# Fitting a helical minibinder to a PhoH-like protein

This site on a PhoH-like protein from Enterobacteriaceae poses a problem of mixed chemistry. Leucine, valine and methionine side chains lie among acidic residues and a lysine, so a binder must cover greasy patches without stranding the charges beside them.

Target sequence: MNIDTREITLEPADNARLLSLCGPFDDNIKQLERRLGIEINRRDNHFKLTGRPICVTAAADILRSLYVDTAPMRGQIQDIEPEQIHLAIKEARVLEQSGGERAGVRQSGQYQKPNAA

Starting minibinder, 76 residues: MALLRENLSRRERRELRREYREFMRRLRRIIRNSDSKEEAERLAKFMVRKFVYRYGGNQPELERRALRMVDRRFDQ

Predicted structure:
Amino acid sequence: MNIDTREITLEPADNARLLSLCGPFDDNIKQLERRLGIEINRRDNHFKLTGRPICVTAAADILRSLYVDTAPMRGQIQDIEPEQIHLAIKEARVLEQSGGERAGVRQSGQYQKPNAA
Amino acid sequence: MALLRENLSRRERRELRREYREFMRRLRRIIRNSDSKEEAERLAKFMVRKFVYRYGGNQPELERRALRMVDRRFDQ
């Protein structure tokens, strides 16, 4: 059984930032669940992540990073756009591959290595 | 980066240069590892927009100029 449960708490607790993180109708949360194949249950600023360990670890890191991104800039709480979530997932996958755990990781997502040298 | 360094202290300018170098590394890495040209362009534009906003605030003209630079990189 490759199912793990991880609980994280996003600090500081801020309802406006949490609403931005989750998106309208929890769409951002649903996107993460779909892309990572996990289940996310939230209660206030506490998140329970259930799924394969590698995906749960990635989700925890992504949620922390996105919450930082909701911090007000120039007095404005920052919305999380769908592209922000896509970017966060992409970066997590790239770092996993370059983080050197098992190196040899393939990064084929079909992105093309530039023709440049 | 030249557009973003106005009125900064020496410490702040050093930090901005470091942040810009890190941003460019992230940007190149994302572009290199994207699944398609369309994905790379989309993510690059998003990253540039957020970077400009973070260090330049809500300046639509600056954002538009930066995005045009991205478009030229992907124009084929």
């Amino acid at each position: 059984m490759n199912i793990d449960t991880r609980e994280i708490t996003l600090e500081p607790a801020d309802n406006a930032r949490l609403l931005s993180l989750c998106g309208p109708f929890d769409d951002n949360i649903k996107q993460l669940e779909r892309r990572l194949g996990i289940e996310i249950n939230r209660r206030d600023n506490h998140f329970k992540l259930t799924g394969r360990p590698i995906c749960v670890t990635a989700a925890a890191d992504i949620l922390r990073s996105l919450y930082v991104d909701t911090a007000p800039m120039r007095g404005q709480i920052q919305d999380i756009e769908p592209e922000q979530i896509h970017l966060a997932i992409k970066e997590a996958r790239v770092l996993e591959q370059s983080g050197g755990e098992r190196a040899g990781v393939r990064q084929s997502g079909q992105y093309q290595k530039p023709n440049a040298a | 980066m030249a557009l973003l360094r106005e009125n900064l202290s020496r410490r702040e300018r050093r930090e901005l240069r470091r942040e810009y170098r890190e941003f460019m590394r992230r940007l190149r890495r994302i572009i290199r590892n994207s699944d398609s040209k369309e994905e790379a362009e989309r993510l690059a534009k998003f990253m540039v927009r957020k970077f400009v906003y973070r260090y330049g605030g809500n300046q639509p003209e600056l954002e538009r100029r930066a995005l045009r630079m991205v478009d030229r990189r992907f124009d084929q």

The binder initially engages the site with its first two helices. Its I30, L43, F46 and M47 gather around target L87, while its R26, R42 and R49 pair with target E91, E83 and E81, respectively.

All structures here are computer models, and their effects on binding are predicted, not measured. Each round mutates the parent sequence, meaning the best design so far.

## Round 1

With N33A, F46L and Y53R applied, binding is predicted to improve. On helix 1, A33 gives up target V94 but keeps the backbone hydrogen bond to K90. On helix 2, L46 retains target E83, Q84 and L87 while releasing E81, and R53 takes over the tyrosine's contact with M73.

The binder shifts: its K50 pairs with target D69, its N58 reaches M73 and R74, and its R49 leaves E81. Added positive charge may suit this acidic surface, though no mutation is tested alone. All three carry forward.

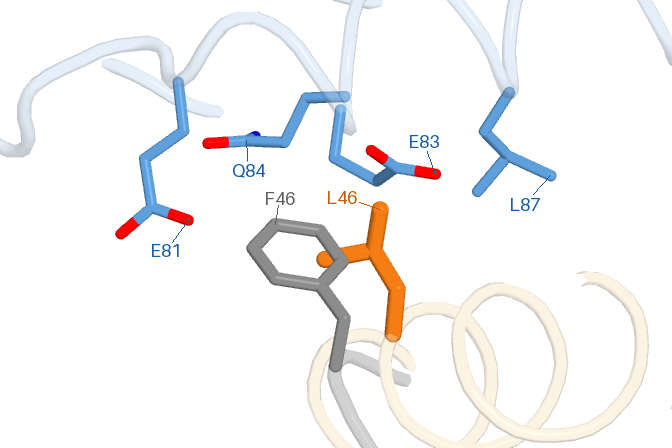
F46L beside target E81, E83, Q84 and L87, with the old side chain gray, the new one orange and target residues blue. Throughout, dashed lines are the polar contacts of just the one model drawn; the text counts only contacts that most of the models share.

## Round 2

With R26Q, A33V and N58D, the binder likely ranks far below the parent sequence. The model finds no reliable placement. Q26 removes the charge that paired with target E91, V33 adds branching beside the hydrogen bond to K90, and D58 puts an acid in the loop touching M73 and R74. Any of these could contribute.

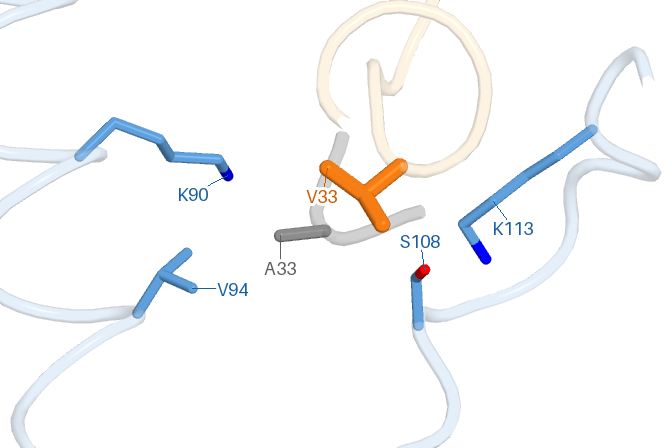
A33V laid onto the parent's pose, with target K90, V94, S108 and K113.

## Round 3

By the model's reckoning, the I30V, R32A, L46I variant is a much weaker binder, with no dependable docking. Binder R32 has no lasting contact to lose. V30 shortens the side chain lying against target L87, K90 and E91, and I46 moves a branch point beside E83, Q84 and L87, so altered packing is a plausible cause.

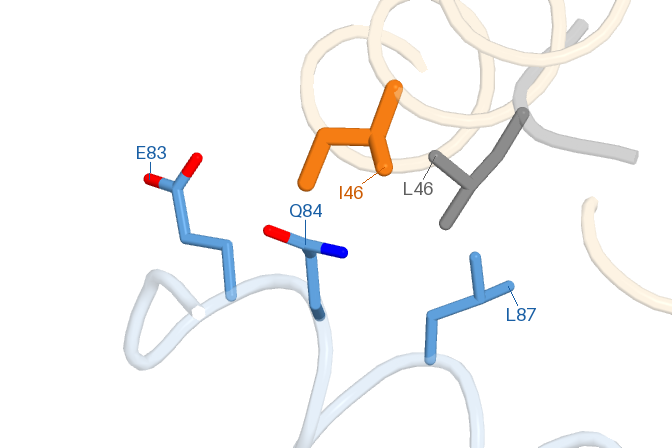
L46I with target E83, Q84 and L87.

## Round 4

If A33L, E39R and F74W are engineered in, the target is expected to find a far looser partner. No convincing complex forms. R39 turns a salt bridge with target K90 into a meeting of like charges, a reasonable suspect. However, L33 also adds bulk near K90, and W74 enlarges a helix 3 contact with target P114.

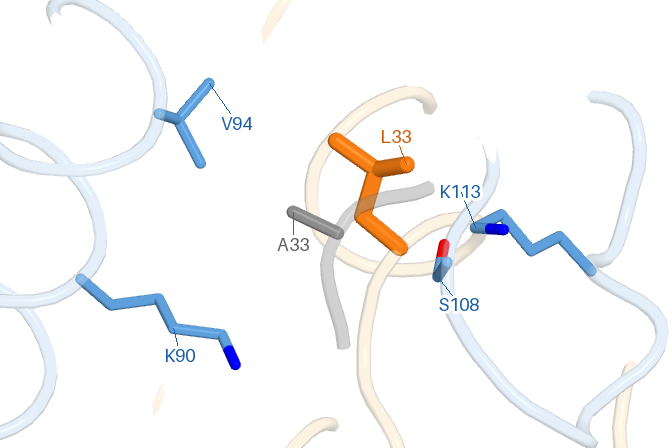
A33L superposed on the parent's pose, with target K90, V94, S108 and K113.

## Round 5

With I31F, S36F and L43Y applied, predicted binding falls sharply, and the pose becomes uncertain. Binder I31 and S36 only graze target Y111, whereas L43 nestles among E83, H86, L87 and K90. A tyrosine may fit poorly there.

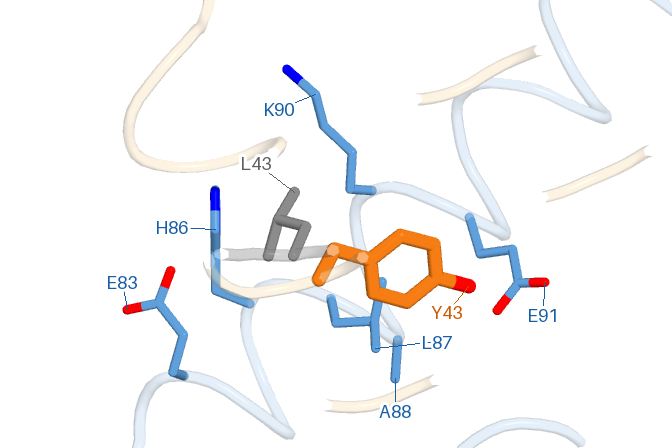
L43Y laid onto the parent's pose, with target E83, H86, L87, K90 and E91.

## Round 6

With R32E, R42I and L43M, the binder likely falls well behind the parent sequence. The model cannot place it with confidence. Position 32 has no regular partner, but I42 cannot make the arginine's salt bridge to target E83, and M43 puts a more flexible chain against H86 and L87.

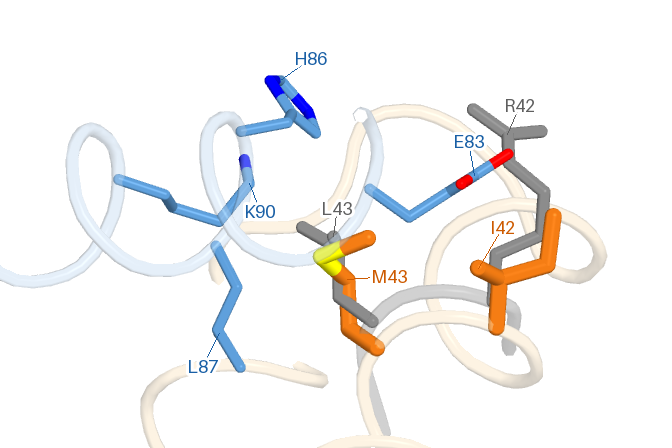
L43M and R42I with target E83, H86, L87 and K90.

## Round 7

By the model's reckoning, A33N, L46H and K50H make a far weaker binder, without a trustworthy pose. N33 merely restores the starting residue. H46 brings a polar ring against target L87, and the shorter, mostly neutral H50 is probably a poor substitute for lysine opposite D69.

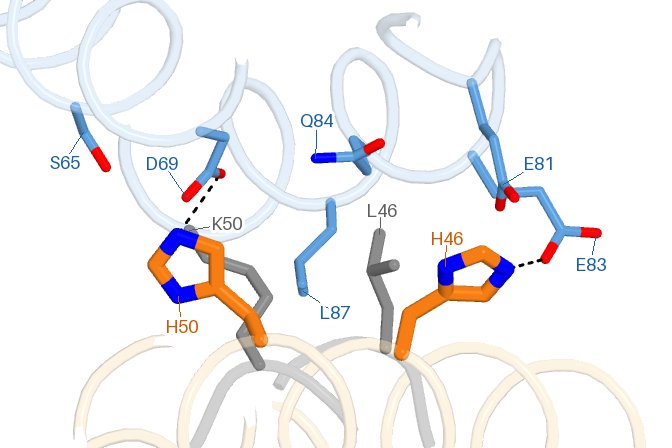
L46H and K50H with target S65, D69, E83, Q84 and L87.

## Round 8

If R28K, A33F and K37A are introduced, the target should find a looser partner, according to the model. F33 keeps the backbone bond to target K90 and adds contact with V94, so a large residue can fit here. Position 28 stays off the interface, and A37 loses a faint touch on target Y111. The pose shifts and binder N58 lets go of M73 and R74, which may outweigh the new packing.

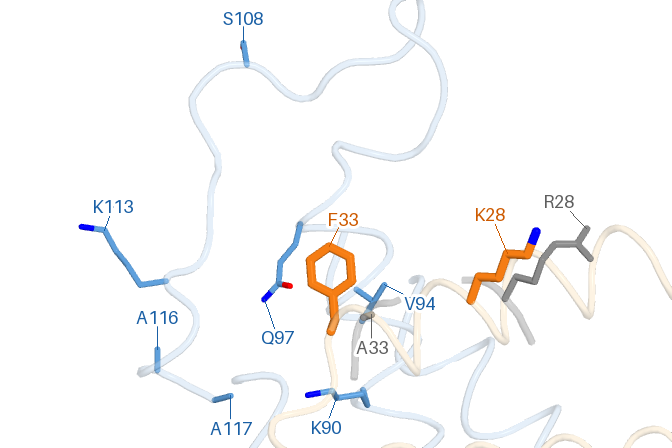
A33F and R28K with target residues including K90, V94, Q97 and K113.

## Round 9

With D35Y and R73V applied, binding is expected to drop steeply, and no clear pose emerges. Binder D35, in a loop, only brushes target K90 and Y111, and R73 on helix 3 has no stable partner. These contacts do not explain so large a loss.

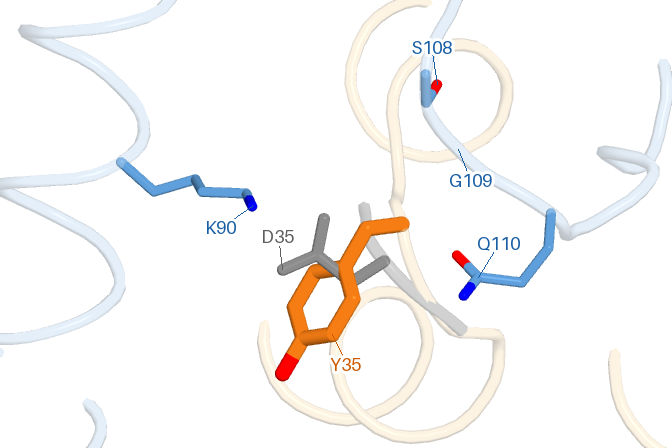
D35Y superposed on the parent's pose, with target K90, S108, G109 and Q110.

## Round 10

With E22R, L46I and K50R, the binder likely ranks above the parent sequence. R50 still rests against target D69, but its salt bridge now goes to E91, perhaps helped by arginine's longer reach. I46 preserves the leucine's contacts, so it is tolerated here despite round 3. R22 makes no persistent contact, though its charge may complement the acidic site. Binder N58 loses its hydrogen bond to target R74. This variant becomes the parent sequence.

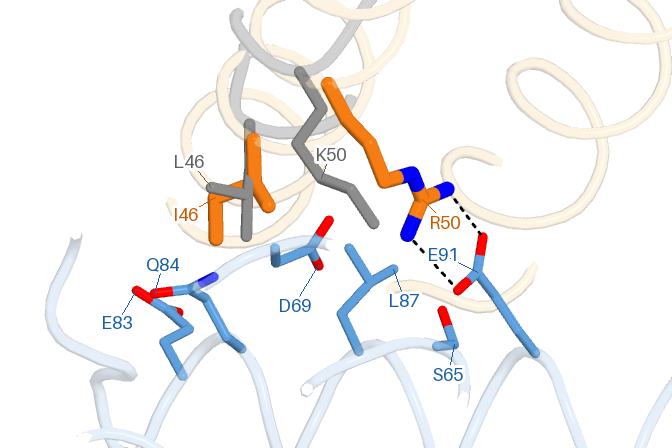
L46I and K50R with target D69, E83, Q84, L87 and E91.

## Round 11

By the model's reckoning, the L43M, I46A, R50L variant binds far more weakly. Its placement is unresolved. M43 and A46 reshape and thin the hydrophobic cover over target L87, while L50 removes the charge paired with E91.

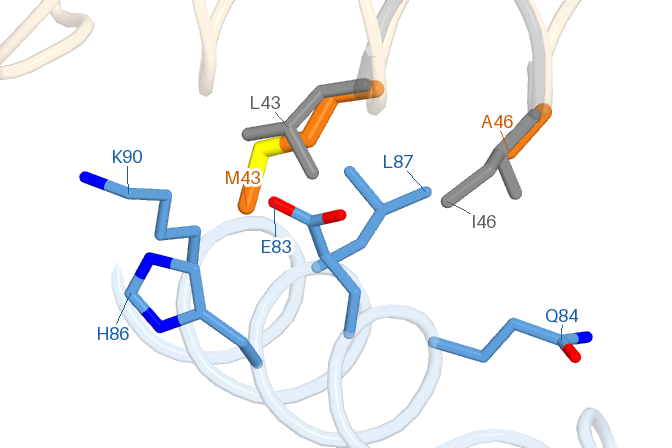
L43M and I46A laid onto the parent's pose, with target E83, Q84, H86, L87 and K90.

## Round 12

If I30V, R32E and K37R are built in, the target is predicted to find a looser partner. V30 still reaches target L87 but no longer K90 or E91, suggesting that isoleucine's extra carbon is useful. Neither E32 nor R37 holds on to the target.

As the binder shifts, its E39 and R54 gain hydrogen bonds to target H86 and S65. However, R42 loses its packing against E83, and R53 loses a bond to the D69 backbone.

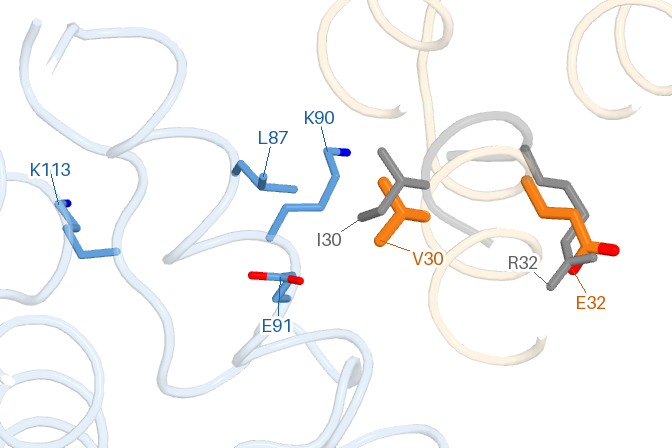
I30V and R32E with target L87, K90, E91 and K113.

## Round 13

With I46L and N58I applied, modelled binding is enhanced. L46 touches target E83 and Q84 but leaves L87, and position 58 is clear of the target before and after. The gain may come from the accompanying shift: binder R49 regains E81 and hydrogen-bonds to Q84, and E39 bonds to H86, although R53 releases the D69 backbone. Both mutations are kept.

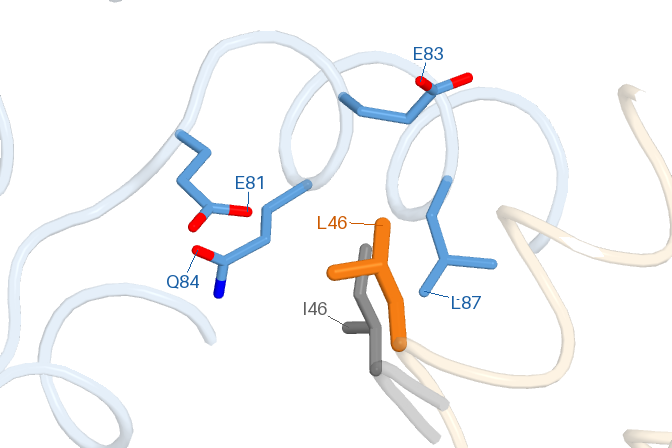
I46L with target E81, E83, Q84 and L87.

## Round 14

With I30N, R42L and R54T, the binder likely ranks far beneath the parent sequence, and its docking is unreliable. N30 puts a polar amide against target L87, while L42 and T54 remove the charges that paired with E83 and D69. T54 may also be too short to reach target V68.

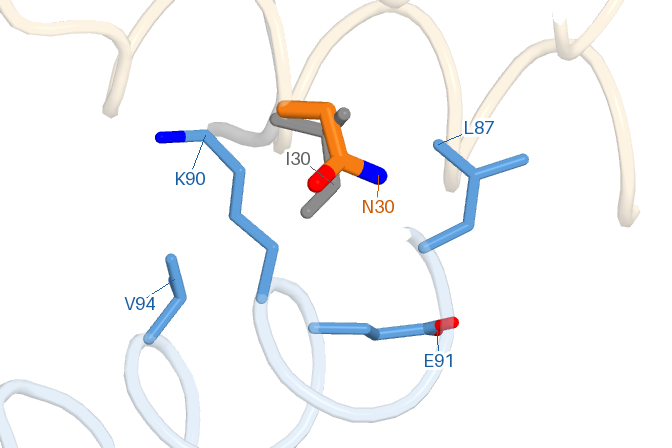
I30N with target L87, K90, E91 and V94.

## Round 15

By the model's reckoning, D35E, R42H and R53T give a much weaker binder with no settled orientation. E35 is a conservative change at a glancing contact with target K90. More probably, H42 fails to sustain the E83 salt bridge, or T53 falls short of M73 and Q78, which the arginine touches.

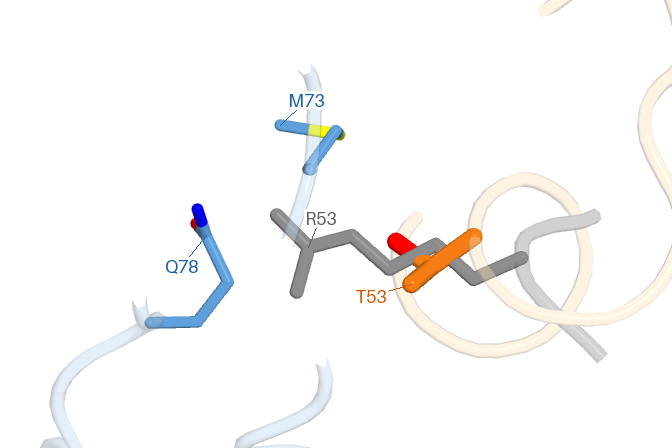
R53T with target M73 and Q78.

## Round 16

If R29Y, R42Y and L46M are engineered in, the target is expected to find a much looser partner. The model offers no credible arrangement. Y29 replaces the arginine lying against target V94, M46 alters the fit at E83 and Q84, and Y42 cannot pair its way to E83 by charge.

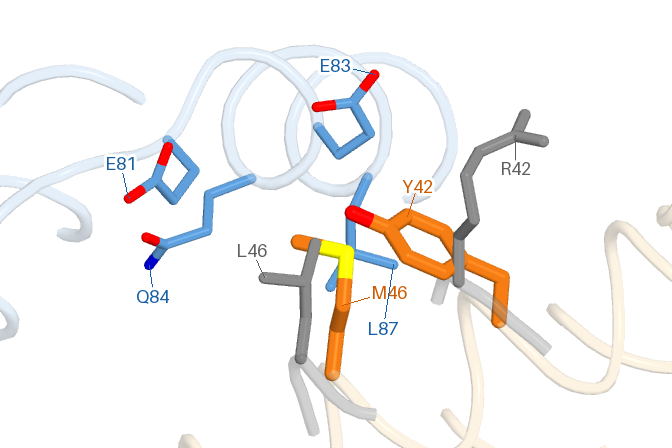
L46M and R42Y with target E81, E83, Q84 and L87.

## Round 17

With R29I, R49F and R50K applied, predicted binding is greatly reduced. I29 keeps target V94, but F49 abandons E81 and Q84 for M73, and K50 moves its salt bridge from E91 to D69.

In the shifted pose, binder L46 gains target L87 and R53 bonds to the A71 backbone. Meanwhile, R42 and L46 lose their packing against E83, and R53 leaves M73. The new hydrophobic contacts apparently cannot replace what is lost.

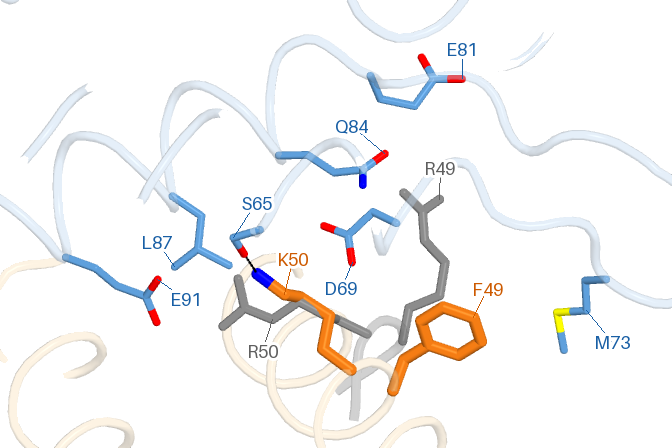
R50K and R49F with target D69, M73, E81, Q84 and E91.

## Round 18

With I30Q and R42K, the binder likely ranks far below the parent sequence, lacking a well-defined pose. Q30 makes the contact with target L87 polar. K42 keeps the charge facing E83 but loses arginine's broad guanidinium group. Either could be responsible.

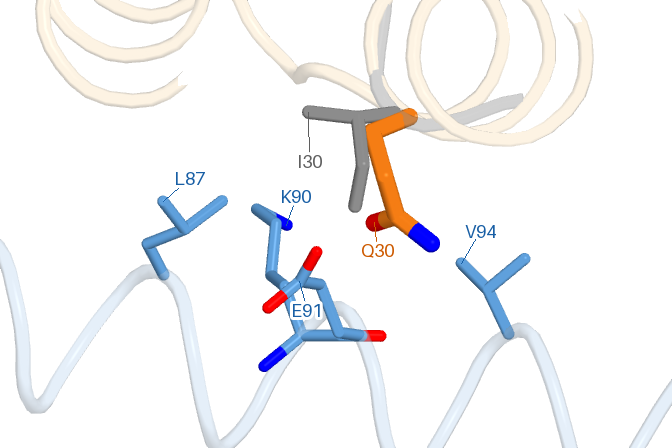
I30Q laid onto the parent's pose, with target L87, K90, E91 and V94.

## Round 19

By the model's reckoning, the E19A, R26V variant is a stronger binder. Both positions lie on helix 1. Residue 19 stays away from the target, and R26, which by now has lost its salt bridge, becomes a valine that lightly touches target E91. Binder R53 trades its hydrogen bond to Q78 for one to the D69 backbone. These small changes do not clearly explain the gain. Both mutations are retained.

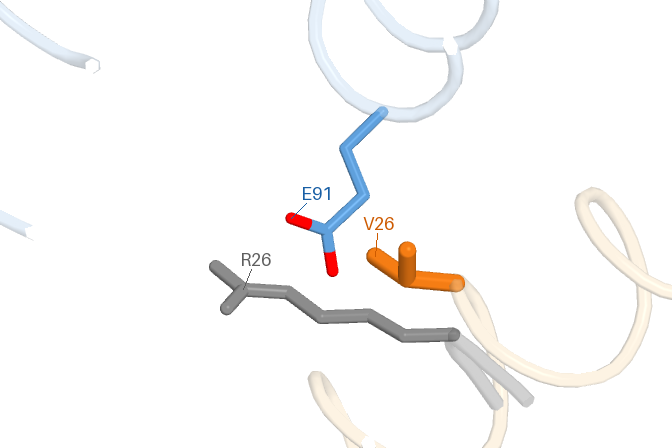
R26V with target E91.

## What the target wants

The best design comes from round 19 and is predicted to bind far better than the start, with a confidently modelled interface. It carries E19A, E22R, R26V, N33A, F46L, K50R, Y53R and N58I.

Final sequence: MALLRENLSRRERRELRRAYRRFMRVLRRIIRASDSKEEAERLAKLMVRRFVRRYGGIQPELERRALRMVDRRFDQ

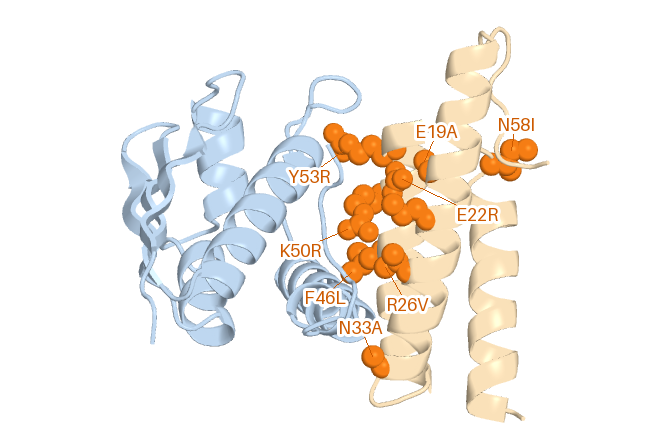
The final complex, with the target pale blue, the binder pale orange and side chains that differ from the start as orange spheres.

The predictions favor a compact aliphatic center, with binder I30, L43 and M47 against target L87. Leucine or isoleucine at 46 sits alongside E83 and Q84. On helix 1, A33 makes a backbone bond to target K90, and R29 meets V94 and S98.

Around that center, they favor arginines along helix 2: R42 for target E83, R49 for E81, R50 for E91 and R54 for D69 and S65. R53 lies against target M73 and Q78 while bonding to the D69 and A71 backbone. Binder E39 supplies an acidic partner for target H86.

Because mutations always come in groups, the individual preferences are inferences. The predictions argue against shortening position 30 or making it polar, replacing L43 or R42, putting a positive charge at 39, enlarging A33, and exchanging the helix 2 arginines for neutral side chains.